A lone tyrosine stands among the aliphatic and polar side chains of a helical site on the target, a DUF721 domain-containing protein from a Saprospiraceae bacterium. The binder is a 76-residue miniprotein that meets it mainly with its first and third helices. Every structure and binding effect here is inferred by computation, not observed.

Target: MLKDRNEQTLKEILLQVINTPQLKDKYLLMSIKDAWKKCFGPTIQQYTTDIKFRAGALTVTINSAPLRHELTLNKEKIITIMNETLNDNCIKTVNVY

Starting binder: SRRERRVFREIRRVVDRFDREVRDSDLDDDALRELLRAIDDLKRPLRRGNIDAVIDAIHGLLAILERIRRRRRRRR

Names such as Y27, that tyrosine, always mean target residues, while binder residues go by position. Each round makes its swaps in the parent sequence, the best design so far.

Do F to L at position 18 and L to Q at position 61 strengthen binding? The phenylalanine, in the first helix, covers L10, I13 and L14, and the leucine, in the third, meets L14. No, predicted binding gets weaker. No dependable pose emerges, perhaps because both swaps take nonpolar surface away from L14.

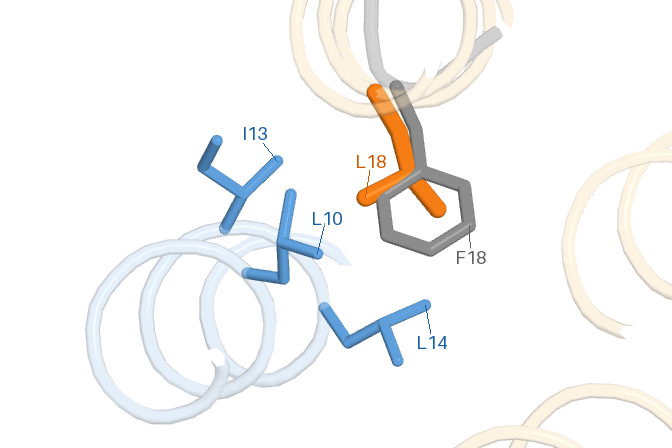
F to L at position 18 near L10, I13 and L14, with the old side chain gray, the new one orange and target residues blue. Here and below, any dashes link polar atoms that lie close in one sampled model; some don't hold up in repeat predictions, and the text doesn't count them.

Is binding increased, decreased or unchanged by E to R at position 10, L to F at 27 and P to A at 45? Only the leucine, in a loop, reaches the target, grazing E7 and L10. Increased, in the prediction, and all three swaps are kept. The phenylalanine rests on L10, and the isoleucine at 58 picks up I18. The ring may extend the hydrophobic seam, though the other swaps could help indirectly.

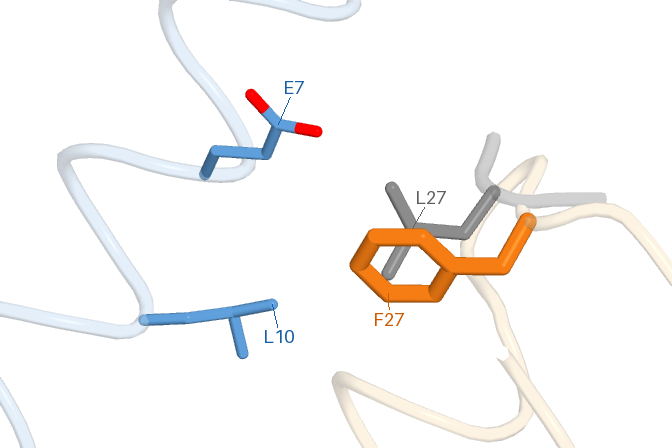
L to F at position 27, with E7 and L10.

Is the binder improved by D to N at position 56 and I to M at 58? Both are in the third helix, where the aspartate brushes M30 and the isoleucine lies against V17 and I18. It appears not; predicted binding worsens sharply, with no reliable pose. Methionine may fit this patch poorly, but the lost charge could also matter.

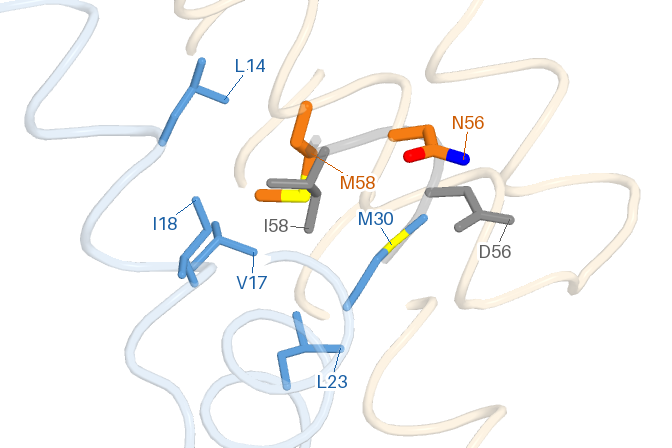
I to M at position 58 and D to N at 56, with L14, V17, I18, L23 and M30.

Does E to I at position 66 strengthen binding? This third-helix glutamate forms a salt bridge with K11. No, modelled binding gets weaker. Isoleucine finds no lasting partner, so the lost charge pair is the likely cost.

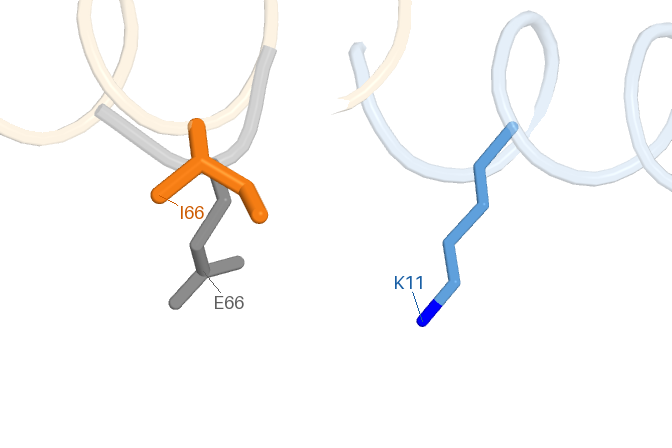
E to I at position 66, with K11.

Which way does binding move with S to L at position 25 and D to A at 52? The loop serine skims N6 and L10, and the third-helix aspartate pairs with K26. Predicted binding is greatly decreased, and the pose becomes uncertain. Alanine cannot keep the salt bridge and leucine may crowd the loop; either could be responsible.

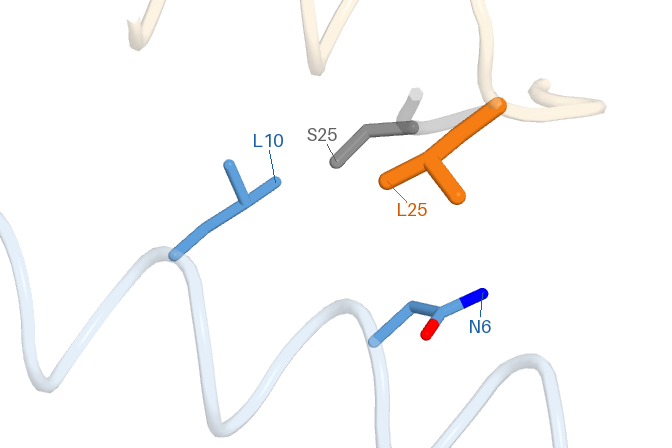
S to L at position 25, with N6 and L10.

Is the binder improved by F to L at position 18, S to G at 25 and L to M at 62? The phenylalanine covers L10, I13 and L14, the serine skims N6 and L10, and the third-helix leucine meets K11, L14 and Y27. It appears not; the prediction hardly changes, and the parent sequence stays. Leucine at 18 keeps L10 and L14, glycine grazes N6, and methionine lies on L14 and L15. Position 58 loses V17, and the histidine at 59 loses its hydrogen bond to Y27. Since leucine at 18 is tolerated here, suspicion for the first round shifts toward glutamine at 61.

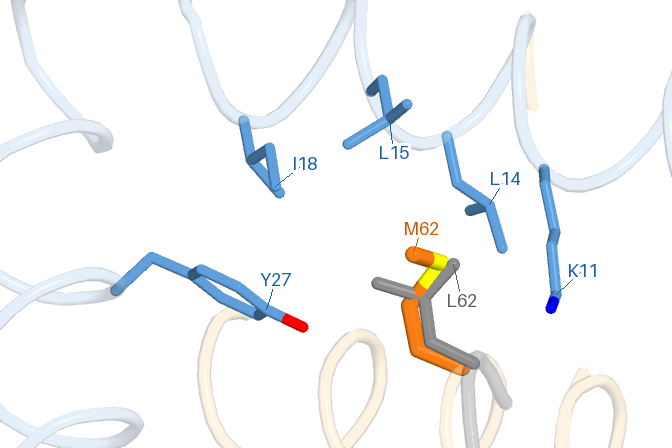
L to M at position 62, with K11, L14, L15, I18 and Y27.

Does I to L at position 58 strengthen binding? The isoleucine sits against V17 and I18. Yes, it strengthens predicted binding and joins the parent sequence. Leucine itself holds V17, while the valine at 54 gains L23 and the valine at 14 trades I13 for Q16. The hydrogen bond from position 59 to Y27 goes. Moving the side chain's branch outward may let the helices settle more comfortably.

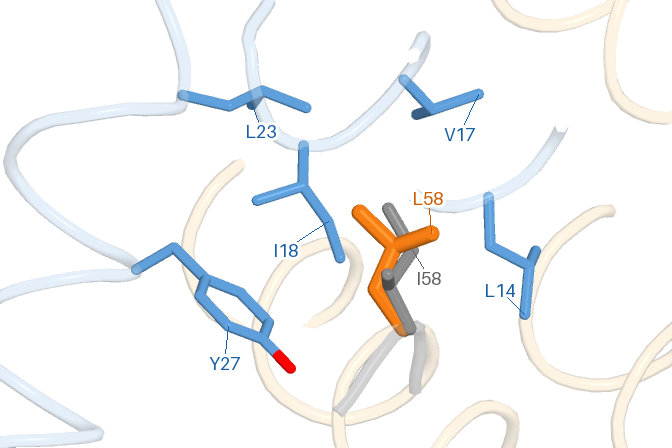
I to L at position 58, with L14, V17, I18, L23 and Y27.

Is binding increased, decreased or unchanged by L to M at position 62 and R to A at 69? The leucine now touches L14, and the arginine, farther along the third helix, sits near the similarly charged K11. Increased, by computation, so both carry forward. Methionine spans K11, L14 and L15, and alanine just brushes E7. Broader packing and relief from repulsion are both plausible, especially the latter, as methionine brought no net gain in its earlier combination.

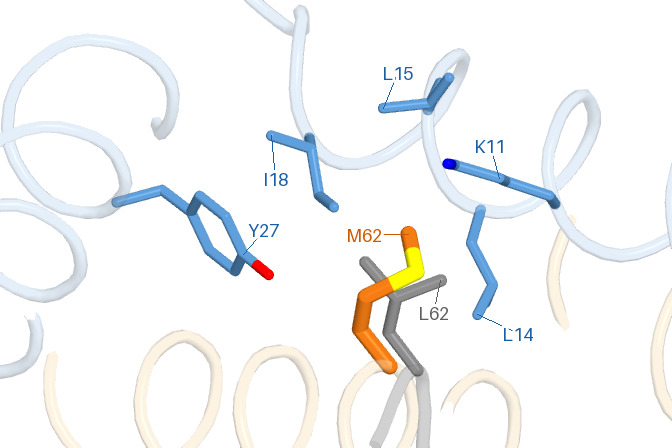
L to M at position 62, with K11, L14, L15, I18 and Y27.

Is the binder improved by L to A at position 58 and L to Q at 65? These third-helix leucines contact V17, I18 and Y27, and L10 and K11, respectively. It appears not; expected binding is far worse, without a trustworthy pose. Alanine probably leaves a cavity, and glutamine puts a polar group against nonpolar surface.

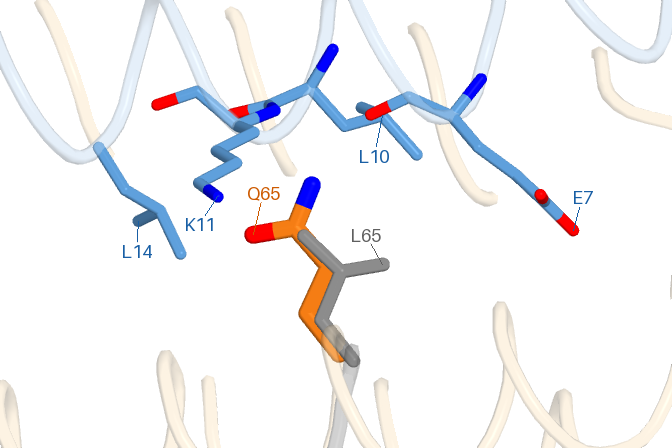
L to Q at position 65, laid onto the parent's pose, with E7, L10, K11 and L14.

Do E to L at position 4 and H to F at 59 strengthen binding? The first-helix glutamate has no regular partner, and the third-helix histidine lies on Y27, M30 and D34. Yes, predicted binding strengthens, and both are kept. Phenylalanine retains those neighbours and adds S31, leucine stays off the target, and the arginine at 76 gains a salt bridge to D4. A less polar ring may suit Y27 and M30, though the swap is not tested alone.

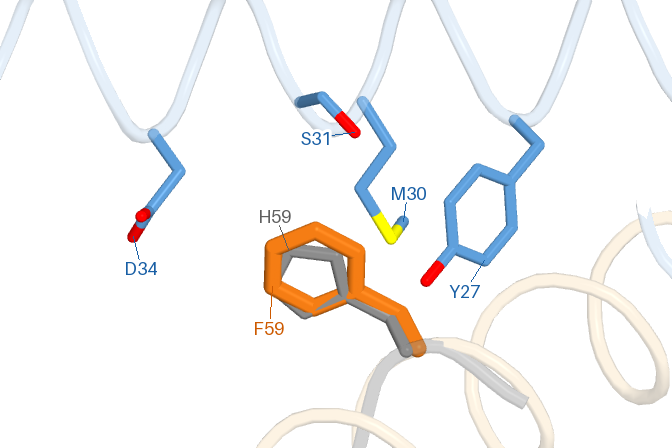
H to F at position 59, with Y27, M30, S31 and D34.

What happens to binding with S to G at position 25, I to V at 55 and E to D at 66? The serine now hydrogen-bonds to N6, the third-helix isoleucine nestles among L23, K26, Y27 and M30, and the glutamate pairs with K11. It is greatly decreased in the model, which settles on no firm pose. Each swap shortens a contacting side chain. Glycine was tolerated earlier, but the serine then lacked this hydrogen bond, so none can be cleared.

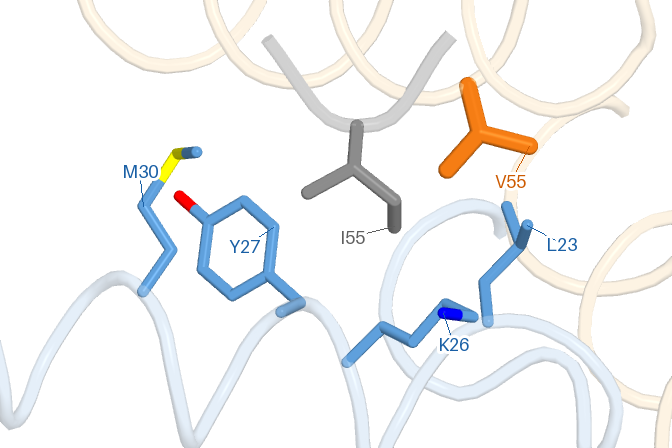
I to V at position 55, laid onto the parent's pose, with L23, K26, Y27 and M30.

Is the binder improved by V to E at position 7 and A to Q at 63? The first-helix valine touches Q22, and the third-helix alanine has no consistent contact. It appears not; predicted binding stays level, and neither is adopted. Glutamate still meets Q22, glutamine grazes D34 and K38, and the bridge from position 76 to D4 disappears. These rim positions seem to accept polar residues.

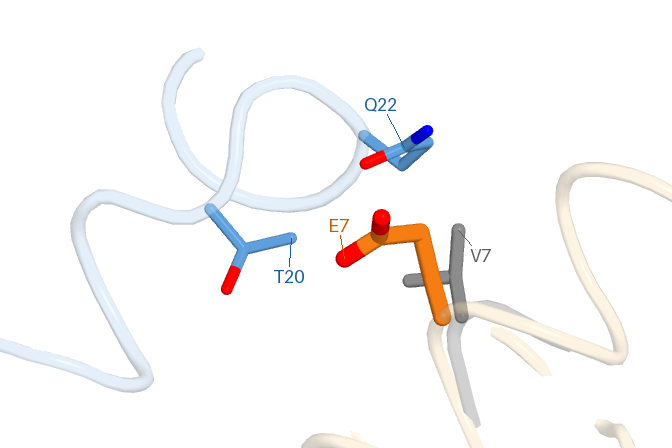
V to E at position 7, with T20 and Q22.

Does L to Y at position 58 strengthen binding? The leucine sits among V17, I18 and Y27. No, computed binding gets much weaker, and no convincing pose remains. A rigid ring with a hydroxyl is probably too large and polar for this space.

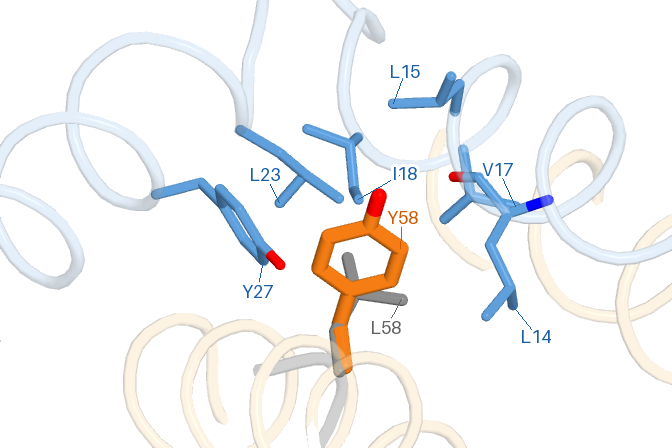
L to Y at position 58, laid onto the parent's pose, with L14, L15, V17, I18, L23 and Y27.

Is binding increased, decreased or unchanged by V to E at position 7 and V to I at 14? These first-helix valines touch Q22, and Q16 and V17, respectively. Essentially unchanged in the prediction, so the parent sequence stands. Both replacements keep the same partners, while the arginine at 72 stops packing against E7. Isoleucine's extra carbon apparently finds little to bury.

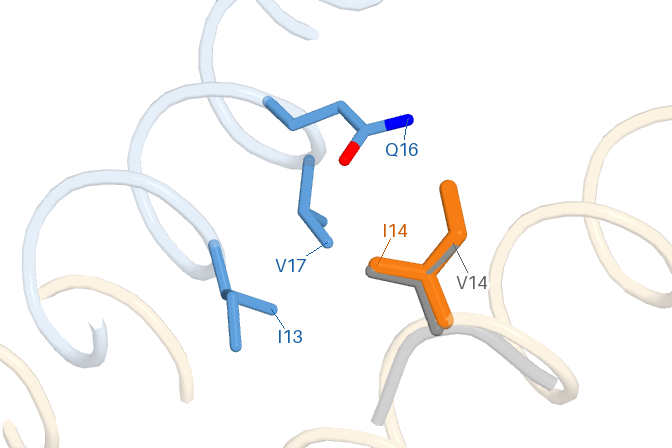
V to I at position 14, with I13, Q16 and V17.

Is the binder improved by I to T at position 39 and I to V at 68? Neither isoleucine, in the second and third helices, has a steady hold on the target. It appears not; modelled binding is about the same, and both swaps are dropped. The new residues also stay clear. Near the binder's end, the arginine at 73 pairs with E7 while the one at 76 nears K3, an attraction and a repulsion that may cancel.

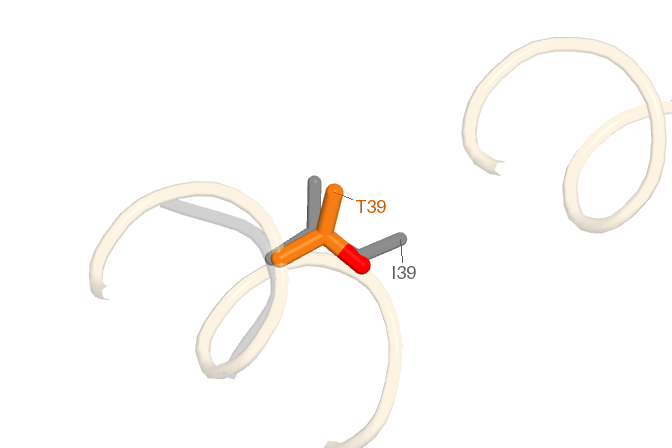
I to T at position 39, with no target residue close enough to draw.

Do I to L at position 51 and R to Q at 76 strengthen binding? The third-helix isoleucine rests on L23 and K26, and the terminal arginine bridges to D4. No, predicted binding gets weaker. Leucine keeps both partners, but glutamine finds none, position 11 loses T20 and position 54 loses L23. The bridge vanished earlier without a net penalty, so looser packing may contribute.

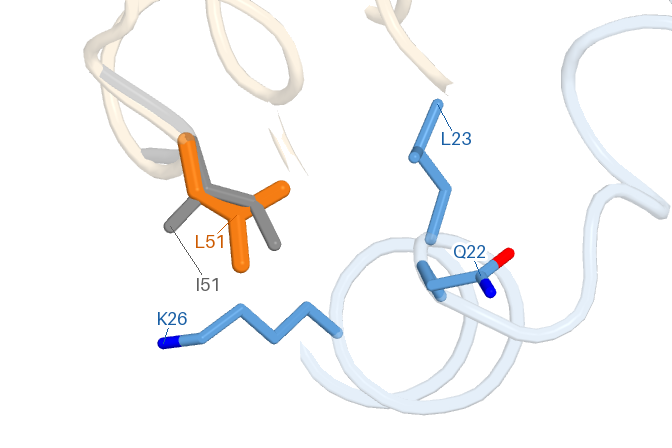
I to L at position 51, with Q22, L23 and K26.

Which way does binding move with R to L at position 17 and S to Y at 25? The first-helix arginine lies along I13, and the serine hydrogen-bonds to N6. Predicted binding is greatly decreased, with no secure pose. Tyrosine may crowd the loop, as leucine may have done, but neither is tested alone.

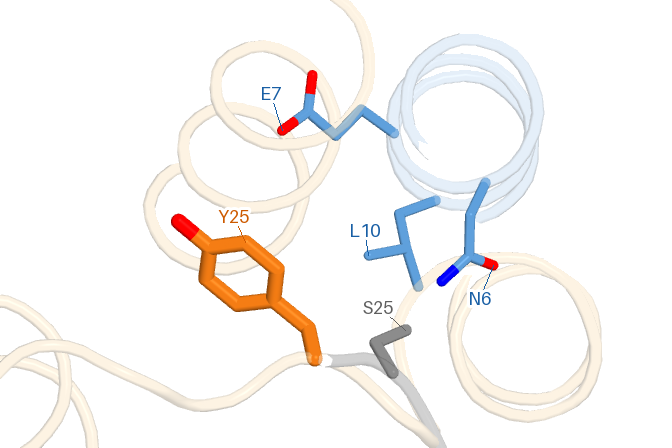
S to Y at position 25, laid onto the parent's pose, with N6, E7 and L10.

The best design is the parent sequence left by round 10, with a confidently modelled interface and far better predicted binding than the start. It carries L at position 4, R at 10, F at 27, A at 45, L at 58, M at 62, F at 59 and A at 69.

Final binder: SRRLRRVFRRIRRVVDRFDREVRDSDFDDDALRELLRAIDDLKRALRRGNIDAVIDALFGLMAILERIARRRRRRR

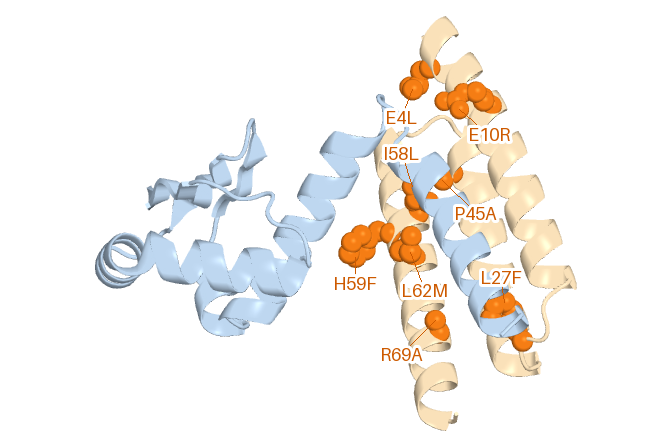
The final complex, with the target pale blue, the binder pale orange and side chains that differ from the start as orange spheres.

The predictions favor a well-fitted hydrophobic face along the target's L10, I13, L14, V17, I18, L23, Y27 and M30. The clearest preference is leucine at binder position 58, which beats isoleucine, while tyrosine fares far worse. Around it, the best design uses isoleucine at 11, 51 and 55, leucine at 61 and 65, methionine at 62, and phenylalanine at 18, 27 and 59, although the evidence for these comes from combined swaps or contacts alone.

At the edges, the predictions favor glutamate at 66 for K11 and, less certainly, aspartate at 52 for K26, a small serine at 25 for N6 and no positive charge at 69. Positions 7, 14, 39, 63 and 68 look more forgiving. The changes to avoid are those that accompany predicted losses: shrinking the central side chains or making them polar, adding bulk at 25, and removing the acidic partners of the target's lysines.